# A nanobody against a phosphopantetheine-binding protein, mutation by mutation

A phenylalanine on one of the target's helices sits in the middle of this site, with hydrophobic and acidic side chains around it. The target is a phosphopantetheine-binding protein from Actinomycetes, and the binder is a 122-residue nanobody.

Target sequence: MDPRMAELLTPYLKFLNGRELAPDDSLRERGLDSMQSINVLFEIEDVFGVSLPDEDITDATFATGATLWTAVQAQLEREGVSS

Starting nanobody: EVQLLESGGGEVQPGGSLRLSCAASGFTISTAPMSWYRQAPGKQREWVSTIATNGRLIYAESVKGRFTISRDNAKNTLYLQMSSLRAEDTAVYYCAKLHRSEDIPGLLQQSWGQGTLVTVKP

Modelled complex:
């Protein structure tokens, strides 16, 4: 998982309890809910310059840092393919 | 100063429809992502739908196909058209503006309205 993903998620994870975010940690159990998921979506646009497609805006995608990073990485490859 | 005033809530039968409005002042509504959230009794506030500055429409899975978000830039007003309403849609609905936190680096926050109650009767 890209370190920038963990960094952008950490301010939203009030139940992280001083630990570092592991890629398979449940984001919901660490404090990310649907109220904040849309904020994270726009943070991803700011940090990585990509917009996740509508089909990726699901509970499954936002389940862990790894699942979210997988969706972001796929979109980065899709938008950066022509190089 | 940003102010958001929701209206249009009320009682409706299952399968019914309502249109919520959010009059915005203190900013131009097209310059920020605008969202609807809702809070049912005893639950945390949850995201419902967003319209991005570029006009992209995004919906929570629970309302996709039933709710439509829109805005009228001339009236500086956000709308939520709700249809096929169910008992689980009963909540106070809030209009929200997304902005950068002044206090916490890297954090986006919402500015909230007062809410409008939607009740779907059994």
């Amino acid at each position: 998982m890209d370190p920038r993903m963990a960094e952008l998620l950490t301010p939203y994870l009030k139940f992280l309890n001083g630990r570092e975010l592991a890629p398979d940690d449940s984001l919901r159990e660490r404090g990310l809910d649907s109220m904040q998921s849309i904020n994270v979506l726009f943070e991803i646009e700011d940090v990585f310059g990509v917009s996740l497609p509508d089909e990726d805006i699901t509970d499954a995608t936002f389940a862990t840092g790894a699942t979210l990073w997988t969706a972001v990485q796929a979109q980065l490859e899709r938008e950066g393919v022509s190089s | 100063e940003v102010q958001l005033l929701e209206s249009g809530g009320g009682e409706v039968q299952p399968g019914g429809s309502l249109r919520l409005s959010c009059a915005a002042s203190g900013f131009t509504i097209s310059t920020a992502p605008m969202s609807w959230y809702r809070q049912a009794p005893g639950k945390q506030r949850e995201w419902v739908s967003t319209i991005a500055t570029n006009g992209r429409l995004i919906y929570a899975e629970s309302v996709k196909g039933r709710f439509t978000i829109s805005r009228d830039n001339a009236k500086n007003t956000l709308y939520l058209q709700m249809s096929s309403l169910r008992a689980e849609d009963t909540a106070v609905y809030y209009c929200a503006k997304l902005h950068r936190s002044e206090d916490i680096p890297g954090l986006l926050q919402q500015s909230w309205g007062q809410g409008t109650l939607v009740t779907v009767k059994p």

Numbering runs sequentially along each chain, without an antibody scheme. All structures and binding effects here are computed, and none is measured.

That phenylalanine is target Phe42, and all three CDR loops reach it at the start. The nanobody's framework covers target Met35, CDR2 extends toward target Asp54 and Ile57, and CDR3 meets target Tyr12, Asn39, Glu43 and Asp46. Each round mutates the working design, meaning the best so far, and is judged against it.

## Round 1: Pro33 to Ile, Arg56 to Leu, Leu107 to Asn

If these three mutations go in together, predicted binding weakens sharply. Beforehand, Pro33 in CDR1 rests on target Phe42, and Leu107 in CDR3 covers target Pro11 and Tyr12. Arg56 in CDR2 pairs with target Asp54 and hydrogen-bonds to the target's Leu52 backbone.

The variant cannot be placed reliably. Removing a salt bridge while making a hydrophobic contact polar is plausibly costly, but no single mutation can be blamed. The starting design stays.

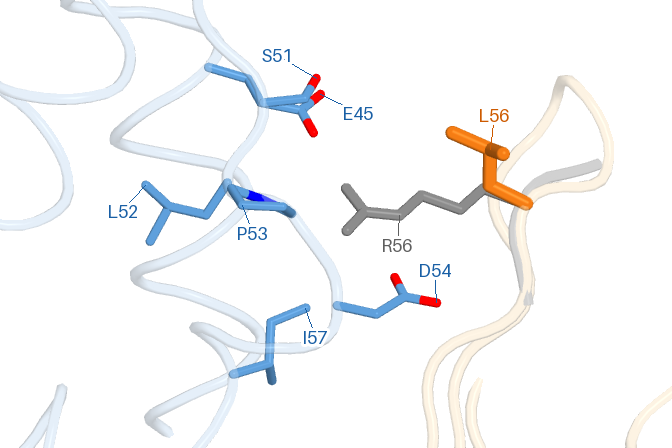
Binder Arg56 to Leu, laid onto the earlier pose near target Leu52 and Asp54, with the old side chain gray, the new one orange and target residues blue. Dashes in these pictures mark polar contacts in a single prediction; only those that persist from model to model count as bonds in the text.

## Round 2: Ile58 to Tyr, Asp103 to Thr, Leu108 to Tyr

The computed binding outlook for this trio is favorable. In CDR2, Ile58 touches only target Ile57, whereas Tyr58 also reaches target Ile38, Leu41 and Asp54 and hydrogen-bonds to the Leu52 backbone. In CDR3, Tyr108 keeps the leucine's backbone bonds to target Tyr12 and Asn39 and its packing around Phe42, adding contact and a hydrogen bond with target Asp46. Binder position 103 makes no lasting contact either way.

Binder Arg56 trades its bonds for a contact with target Ser51, while binder Tyr59 and Lys64 engage target Asp54. Both tyrosines seem suited to places where a hydrophobic surface ends in a hydrogen-bond acceptor, though this round cannot divide the credit. All three mutations are carried forward.

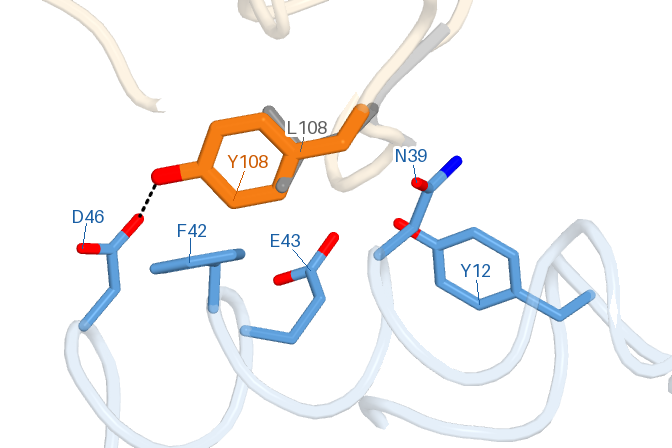
Binder Leu108 to Tyr, with target Tyr12, Asn39, Phe42, Glu43 and Asp46.

## Round 3: Pro33 to Met, Tyr58 to Ile

Predicted affinity falls with this pair. Binder Met33 lies on target Phe42 as the proline does. Binder Ile58 touches target Phe42 and Ile57 but lacks the tyrosine's reach and hydrogen bond. Binder Arg56 resumes its old bonds as Tyr59 and Lys64 release target Asp54. The lost tyrosine is the likelier cause, although the methionine may contribute, and neither mutation is kept.

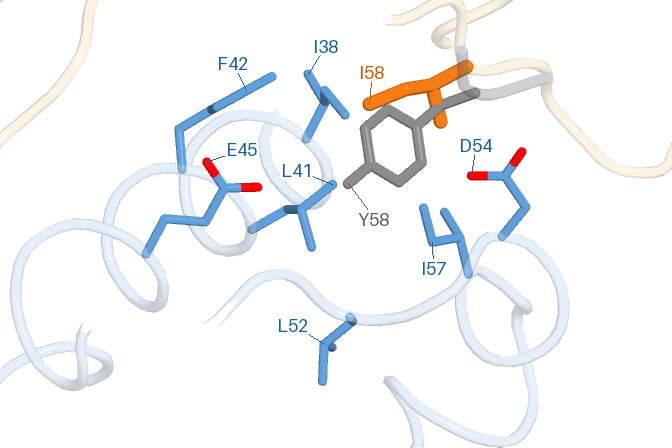
Binder Tyr58 to Ile, with target Leu41, Phe42, Leu52, Asp54 and Ile57.

## Round 4: Thr53 to Ser

Serine here leaves modelled binding comparable to the working design. Neither side chain holds on to the target from this CDR2 position, so the missing methyl probably matters little. Binder Leu98 picks up target Asn39 without evident benefit, and Thr53 stays.

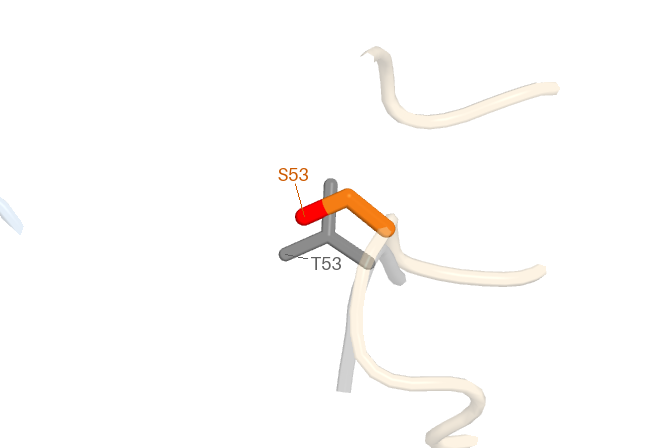
Binder Thr53 to Ser, with no target residue near enough to draw.

## Round 5: Tyr59 to His, Ile104 to Asn

With these two mutations, binding is expected to improve. His59 in CDR2 keeps the backbone hydrogen bond to target Asp54, and position 104 in CDR3 has no stable contact before or after. Framework Glu61 gains contact with target Thr58, while binder Tyr108 stops packing against target Asp46. These small shifts do not really explain the gain. Both mutations join the working design.

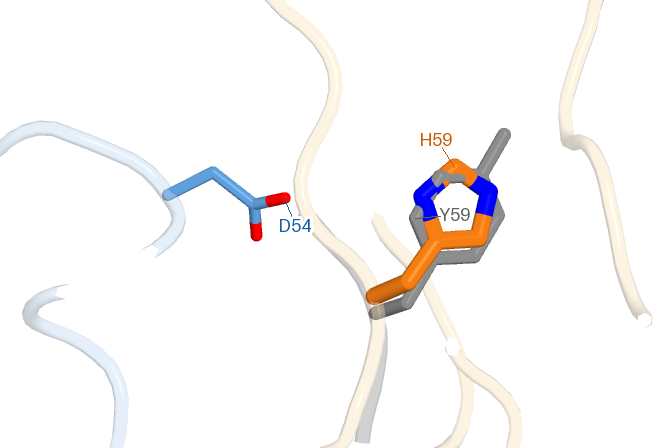
Binder Tyr59 to His, beside target Asp54.

## Round 6: Gln109 to Thr

The predicted outlook for threonine here is neutral. This CDR3 residue only grazes target Asn39 in either form, so a shorter polar side chain presumably has little to lose. Gln109 is retained.

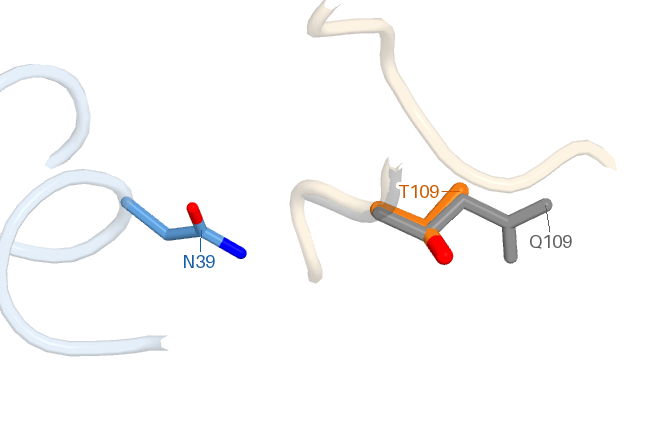
Binder Gln109 to Thr, near target Asn39.

## Round 7: Gln110 to Ser

Computed affinity is about the same after this mutation. Gln110 in CDR3 hydrogen-bonds to target Asn39, and the shorter serine loses that contact. The bond appears dispensable, perhaps because binder Tyr108 also holds the same asparagine. The working design keeps Gln110.

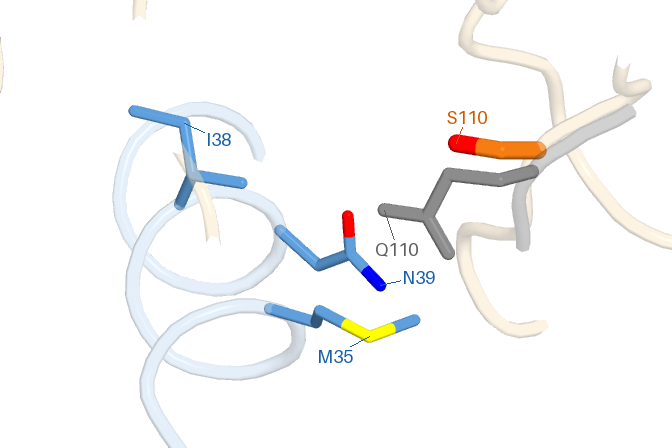
Binder Gln110 to Ser, with target Met35, Ile38 and Asn39.

## Round 8: Gly106 to Ala

Alanine has essentially no effect on predicted binding. Gly106 in CDR3 skims target Pro11, Tyr12 and Glu43, and the alanine settles against Pro11. The extra methyl fits but probably buries too little surface to matter, and it is not adopted.

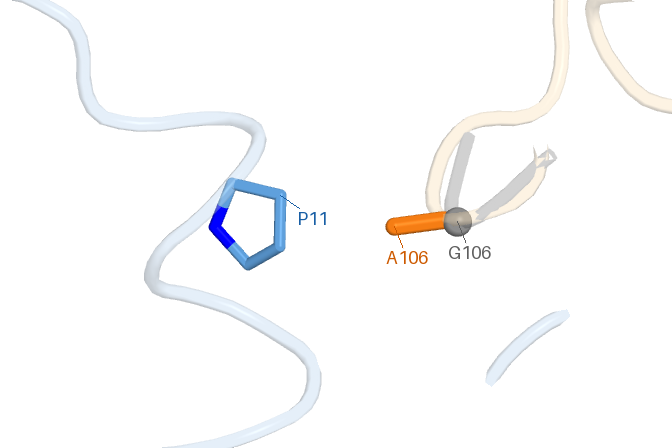
Binder Gly106 to Ala, beside target Pro11.

## Round 9: Leu98 to Phe, Gln109 to Val

If both CDR3 mutations are made, modelled binding becomes much weaker. Binder Leu98 normally sits against target Phe42, with Gln109 just brushing target Asn39, and the variant has no dependable pose. Since position 109 tolerates threonine, which resembles valine in shape, crowding by the new ring at 98 is my suspicion, though it is not tested alone. Both are dropped.

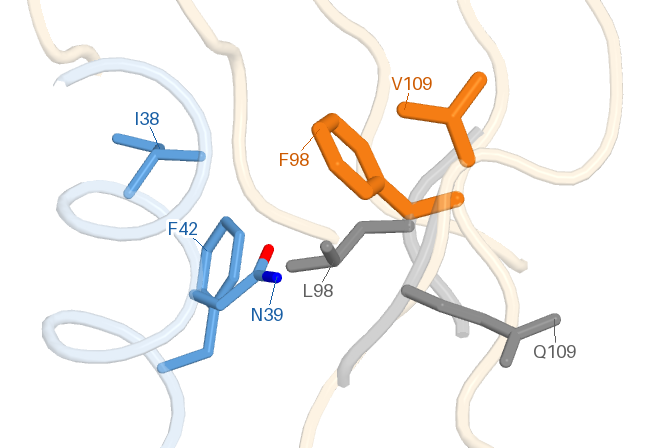
Binder Leu98 to Phe and Gln109 to Val, with target Ile38, Asn39 and Phe42.

## Round 10: Tyr58 to Ile

On its own, this reversion has an unfavorable predicted outlook. The isoleucine keeps target Ile57 but loses Leu41, Asp54 and the bond to the Leu52 backbone. Binder His59 also lets go of target Asp54. Binder Arg56 takes over the bond to target Leu52, evidently without making up the difference. This isolates Tyr58 as valuable, probably because it combines broad packing with a well-placed hydroxyl, and it stays.

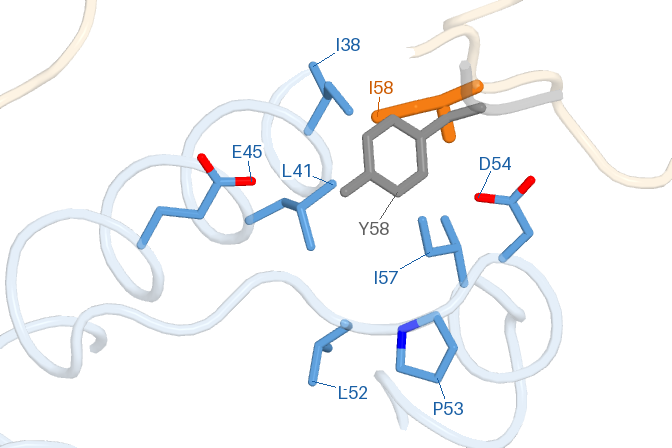
Binder Tyr58 to Ile, with target Leu41, Leu52, Asp54 and Ile57.

## Round 11: Arg100 to Ile

Predicted affinity decreases with isoleucine here. Arg100 in CDR3 forms salt bridges with target Glu43 and Asp46, acids about a helical turn apart, while isoleucine scarcely reaches Asp46. Binder Tyr108 also swaps a backbone bond from target Tyr12 to Glu43. This acidic patch seems to want a long, positive partner, and Arg100 remains.

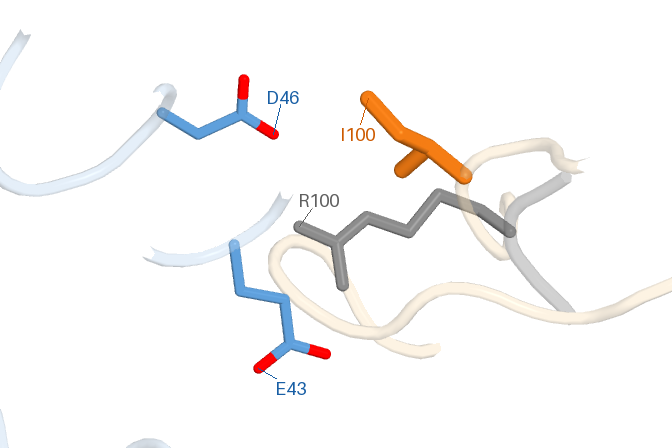
Binder Arg100 to Ile, facing target Glu43 and Asp46.

## Round 12: Ala52 to Phe

Phenylalanine reduces modelled binding relative to the working design. Ala52 in CDR2 lies against target Phe42, and the ring extends that contact to target Leu41 and Glu45. More contact need not mean a better fit: the ring may crowd the site or shield the glutamate from water. The alanine is kept.

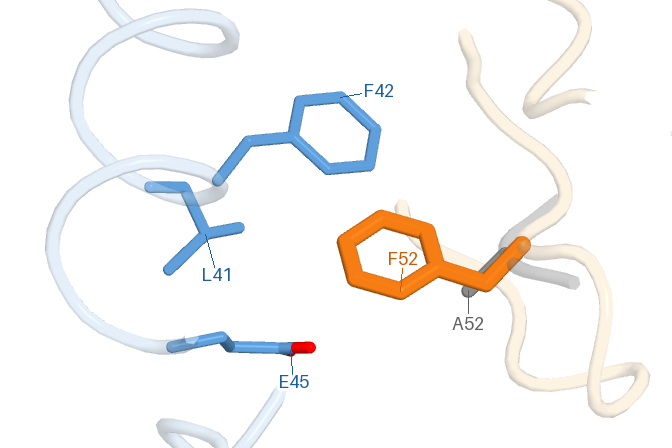
Binder Ala52 to Phe, with target Leu41, Phe42 and Glu45.

## Round 13: Tyr58 to Arg, Gln110 to Phe

If this pair is introduced, binding is predicted to weaken greatly. No trustworthy pose emerges, so only the old contacts guide us. Arginine puts a charge where the binder's tyrosine lies on target Leu41 and Ile57, and phenylalanine replaces the amide bonded to target Asn39. Serine at 110 loses that bond harmlessly, which points to the missing tyrosine, the new bulk at 110, or both. Neither mutation goes forward.

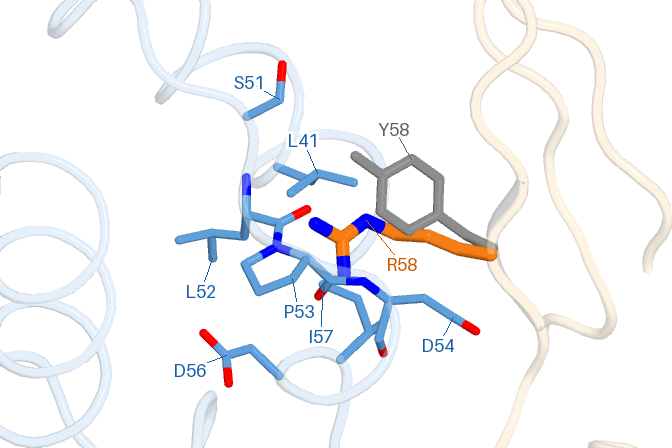
Binder Tyr58 to Arg, laid onto the earlier pose near target Leu41, Leu52, Asp54 and Ile57.

## Round 14: Arg56 to Ile

The computed outlook for isoleucine here is positive. With Tyr58 present, binder Arg56 has no salt bridge and simply leans on target Ser51. Isoleucine hardly touches that serine, which instead hydrogen-bonds to binder Asn54. Binder Gln110 gains contact with target Met35, while binder Tyr37 loses its bond to that residue's backbone and binder Thr50 leaves target Ile38.

The benefit looks indirect, perhaps from removing a flexible, underused charge and letting CDR2 settle. Ile56 enters the working design.

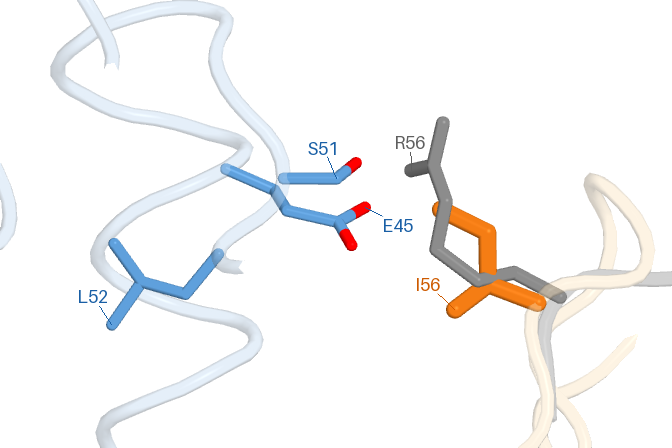
Binder Arg56 to Ile, with target Glu45, Ser51 and Leu52.

## Round 15: Thr50 to Tyr, Asn54 to Leu, Leu108's successor Tyr108 to Ser

Predicted affinity drops steeply with these three. In CDR2, Tyr50 contacts target Ile38 and Leu41 in place of Phe42, and Leu54 exchanges the bond to target Ser51 for contact with target Glu45 and Val50. Binder Ser108 makes new hydrogen bonds and still touches target Phe42, but loses the packing against target Asn39 and Glu43 and the bond to Asp46.

Binder Ala52, Tyr58 and His59 also lose contacts, suggesting a broad disturbance that cannot be pinned on one mutation. The set is discarded.

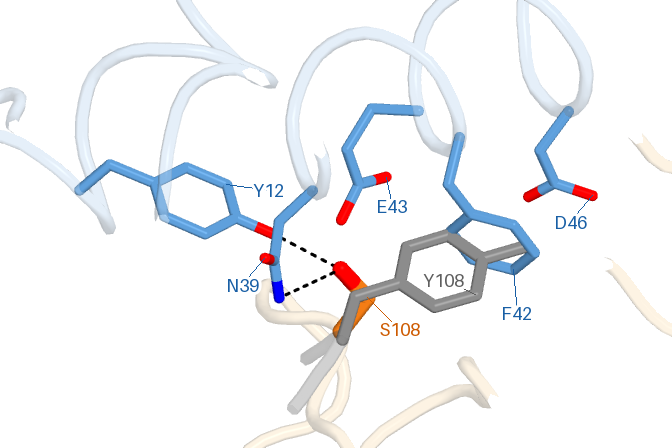
Binder Tyr108 to Ser, with target Tyr12, Asn39, Phe42, Glu43 and Asp46.

## Round 16: Leu107 to Tyr, Tyr108 to Gln

The modelled effect of this pair is a large loss of binding. Binder Tyr107 keeps target Pro11 but loses Tyr12, and binder Gln108 only brushes the residues its predecessor holds. Even the backbone bonds to target Tyr12 and Asn39 go, along with the salt bridge from binder Arg100 to target Glu43. The original pair probably seats this whole stretch of CDR3, and it is retained.

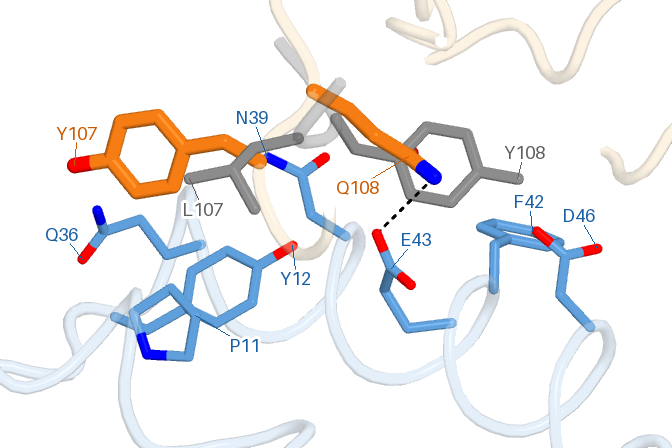
Binder Leu107 to Tyr and Tyr108 to Gln, with target Pro11, Tyr12, Asn39, Phe42, Glu43 and Asp46.

## Round 17: Leu98 to Tyr, Leu107 to Gly, Gln110 to Pro

If CDR3 takes all three mutations, binding is expected to be far weaker. Binder Tyr98 still meets target Phe42, but binder Ala52 no longer does. Gly107 abandons target Pro11 and Tyr12, and Pro110 gives up target Met35 and Asn39. Besides removing packing, glycine loosens a backbone and proline constrains it, so loop shape may suffer too. The causes are inseparable here, and none of the three is kept.

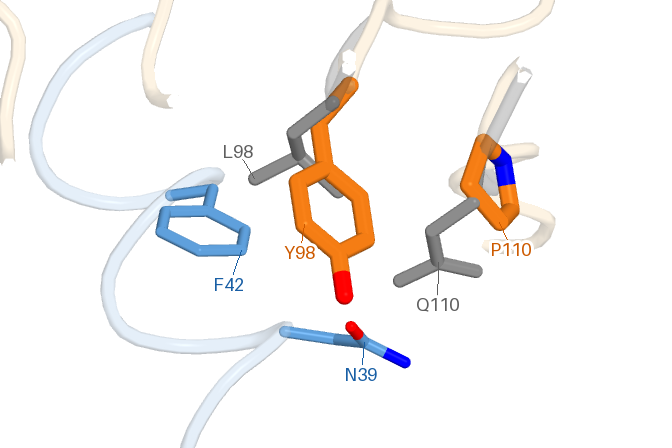
Binder Leu98 to Tyr and Gln110 to Pro near target Asn39 and Phe42, with the old binder laid onto the new pose.

## Round 18: Thr50 to Ala, Leu107 to Ile

The predicted outlook for this pair is negative. Binder Ala50 keeps target Phe42 and adds Ile38, while binder Ile107 holds target Tyr12 but loses Pro11. Binder Gln110 also slips off target Met35. Leucine's branching may span its patch better, although losing the threonine could matter as well. The working design is unchanged.

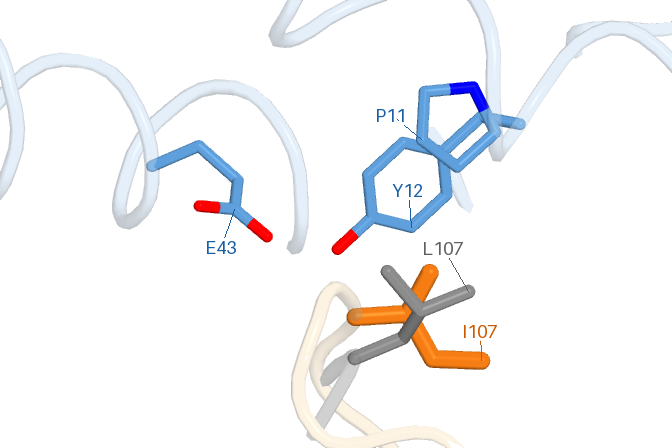
Binder Leu107 to Ile, with target Pro11, Tyr12 and Glu43.

## The resulting design

The best design is the one from round 14, with a confidently modelled interface and far better predicted binding than the start. It carries Arg56 to Ile, Ile58 to Tyr, Tyr59 to His, Asp103 to Thr, Ile104 to Asn and Leu108 to Tyr.

Final nanobody: EVQLLESGGGEVQPGGSLRLSCAASGFTISTAPMSWYRQAPGKQREWVSTIATNGILYHAESVKGRFTISRDNAKNTLYLQMSSLRAEDTAVYYCAKLHRSETNPGLYQQSWGQGTLVTVKP

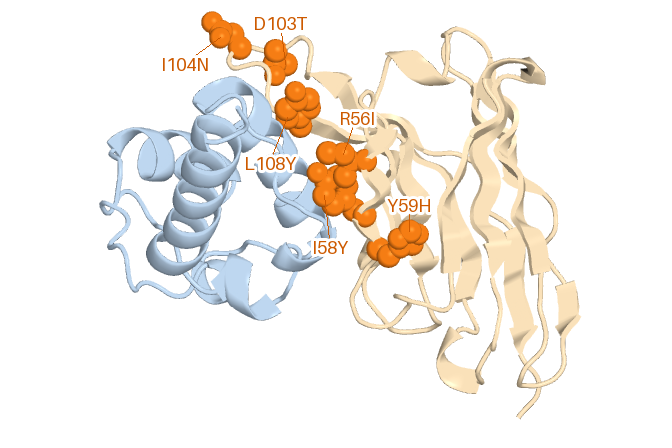
The whole final complex, with the target pale blue, the binder pale orange and side chains that differ from the start as orange spheres.

## What this target wants from a binder

The predictions favor small or medium side chains around target Phe42, supplied by binder Pro33, Thr50, Ala52 and Leu98. Framework Tyr37, Arg45 and Trp112 cover target Met35, and framework Trp47 covers target Ile38 and Ile57, though none is varied here.

Beside that core, the models favor tyrosines that both pack and hydrogen-bond. The evidence is direct for binder Tyr58 and comes only from combined mutations for Tyr108. They also favor a long cation at binder 100 for target Glu43 and Asp46, and probably leucine at binder 107 for target Pro11 and Tyr12. At binder 56, isoleucine is preferred to an arginine with no salt bridge.

The changes to avoid are an aromatic ring at binder 52, and probably at 98, loss of the charge at 100, and replacement of either tyrosine. Modest substitutions at binder 53, 106, 109 and 110 are predicted to make little difference.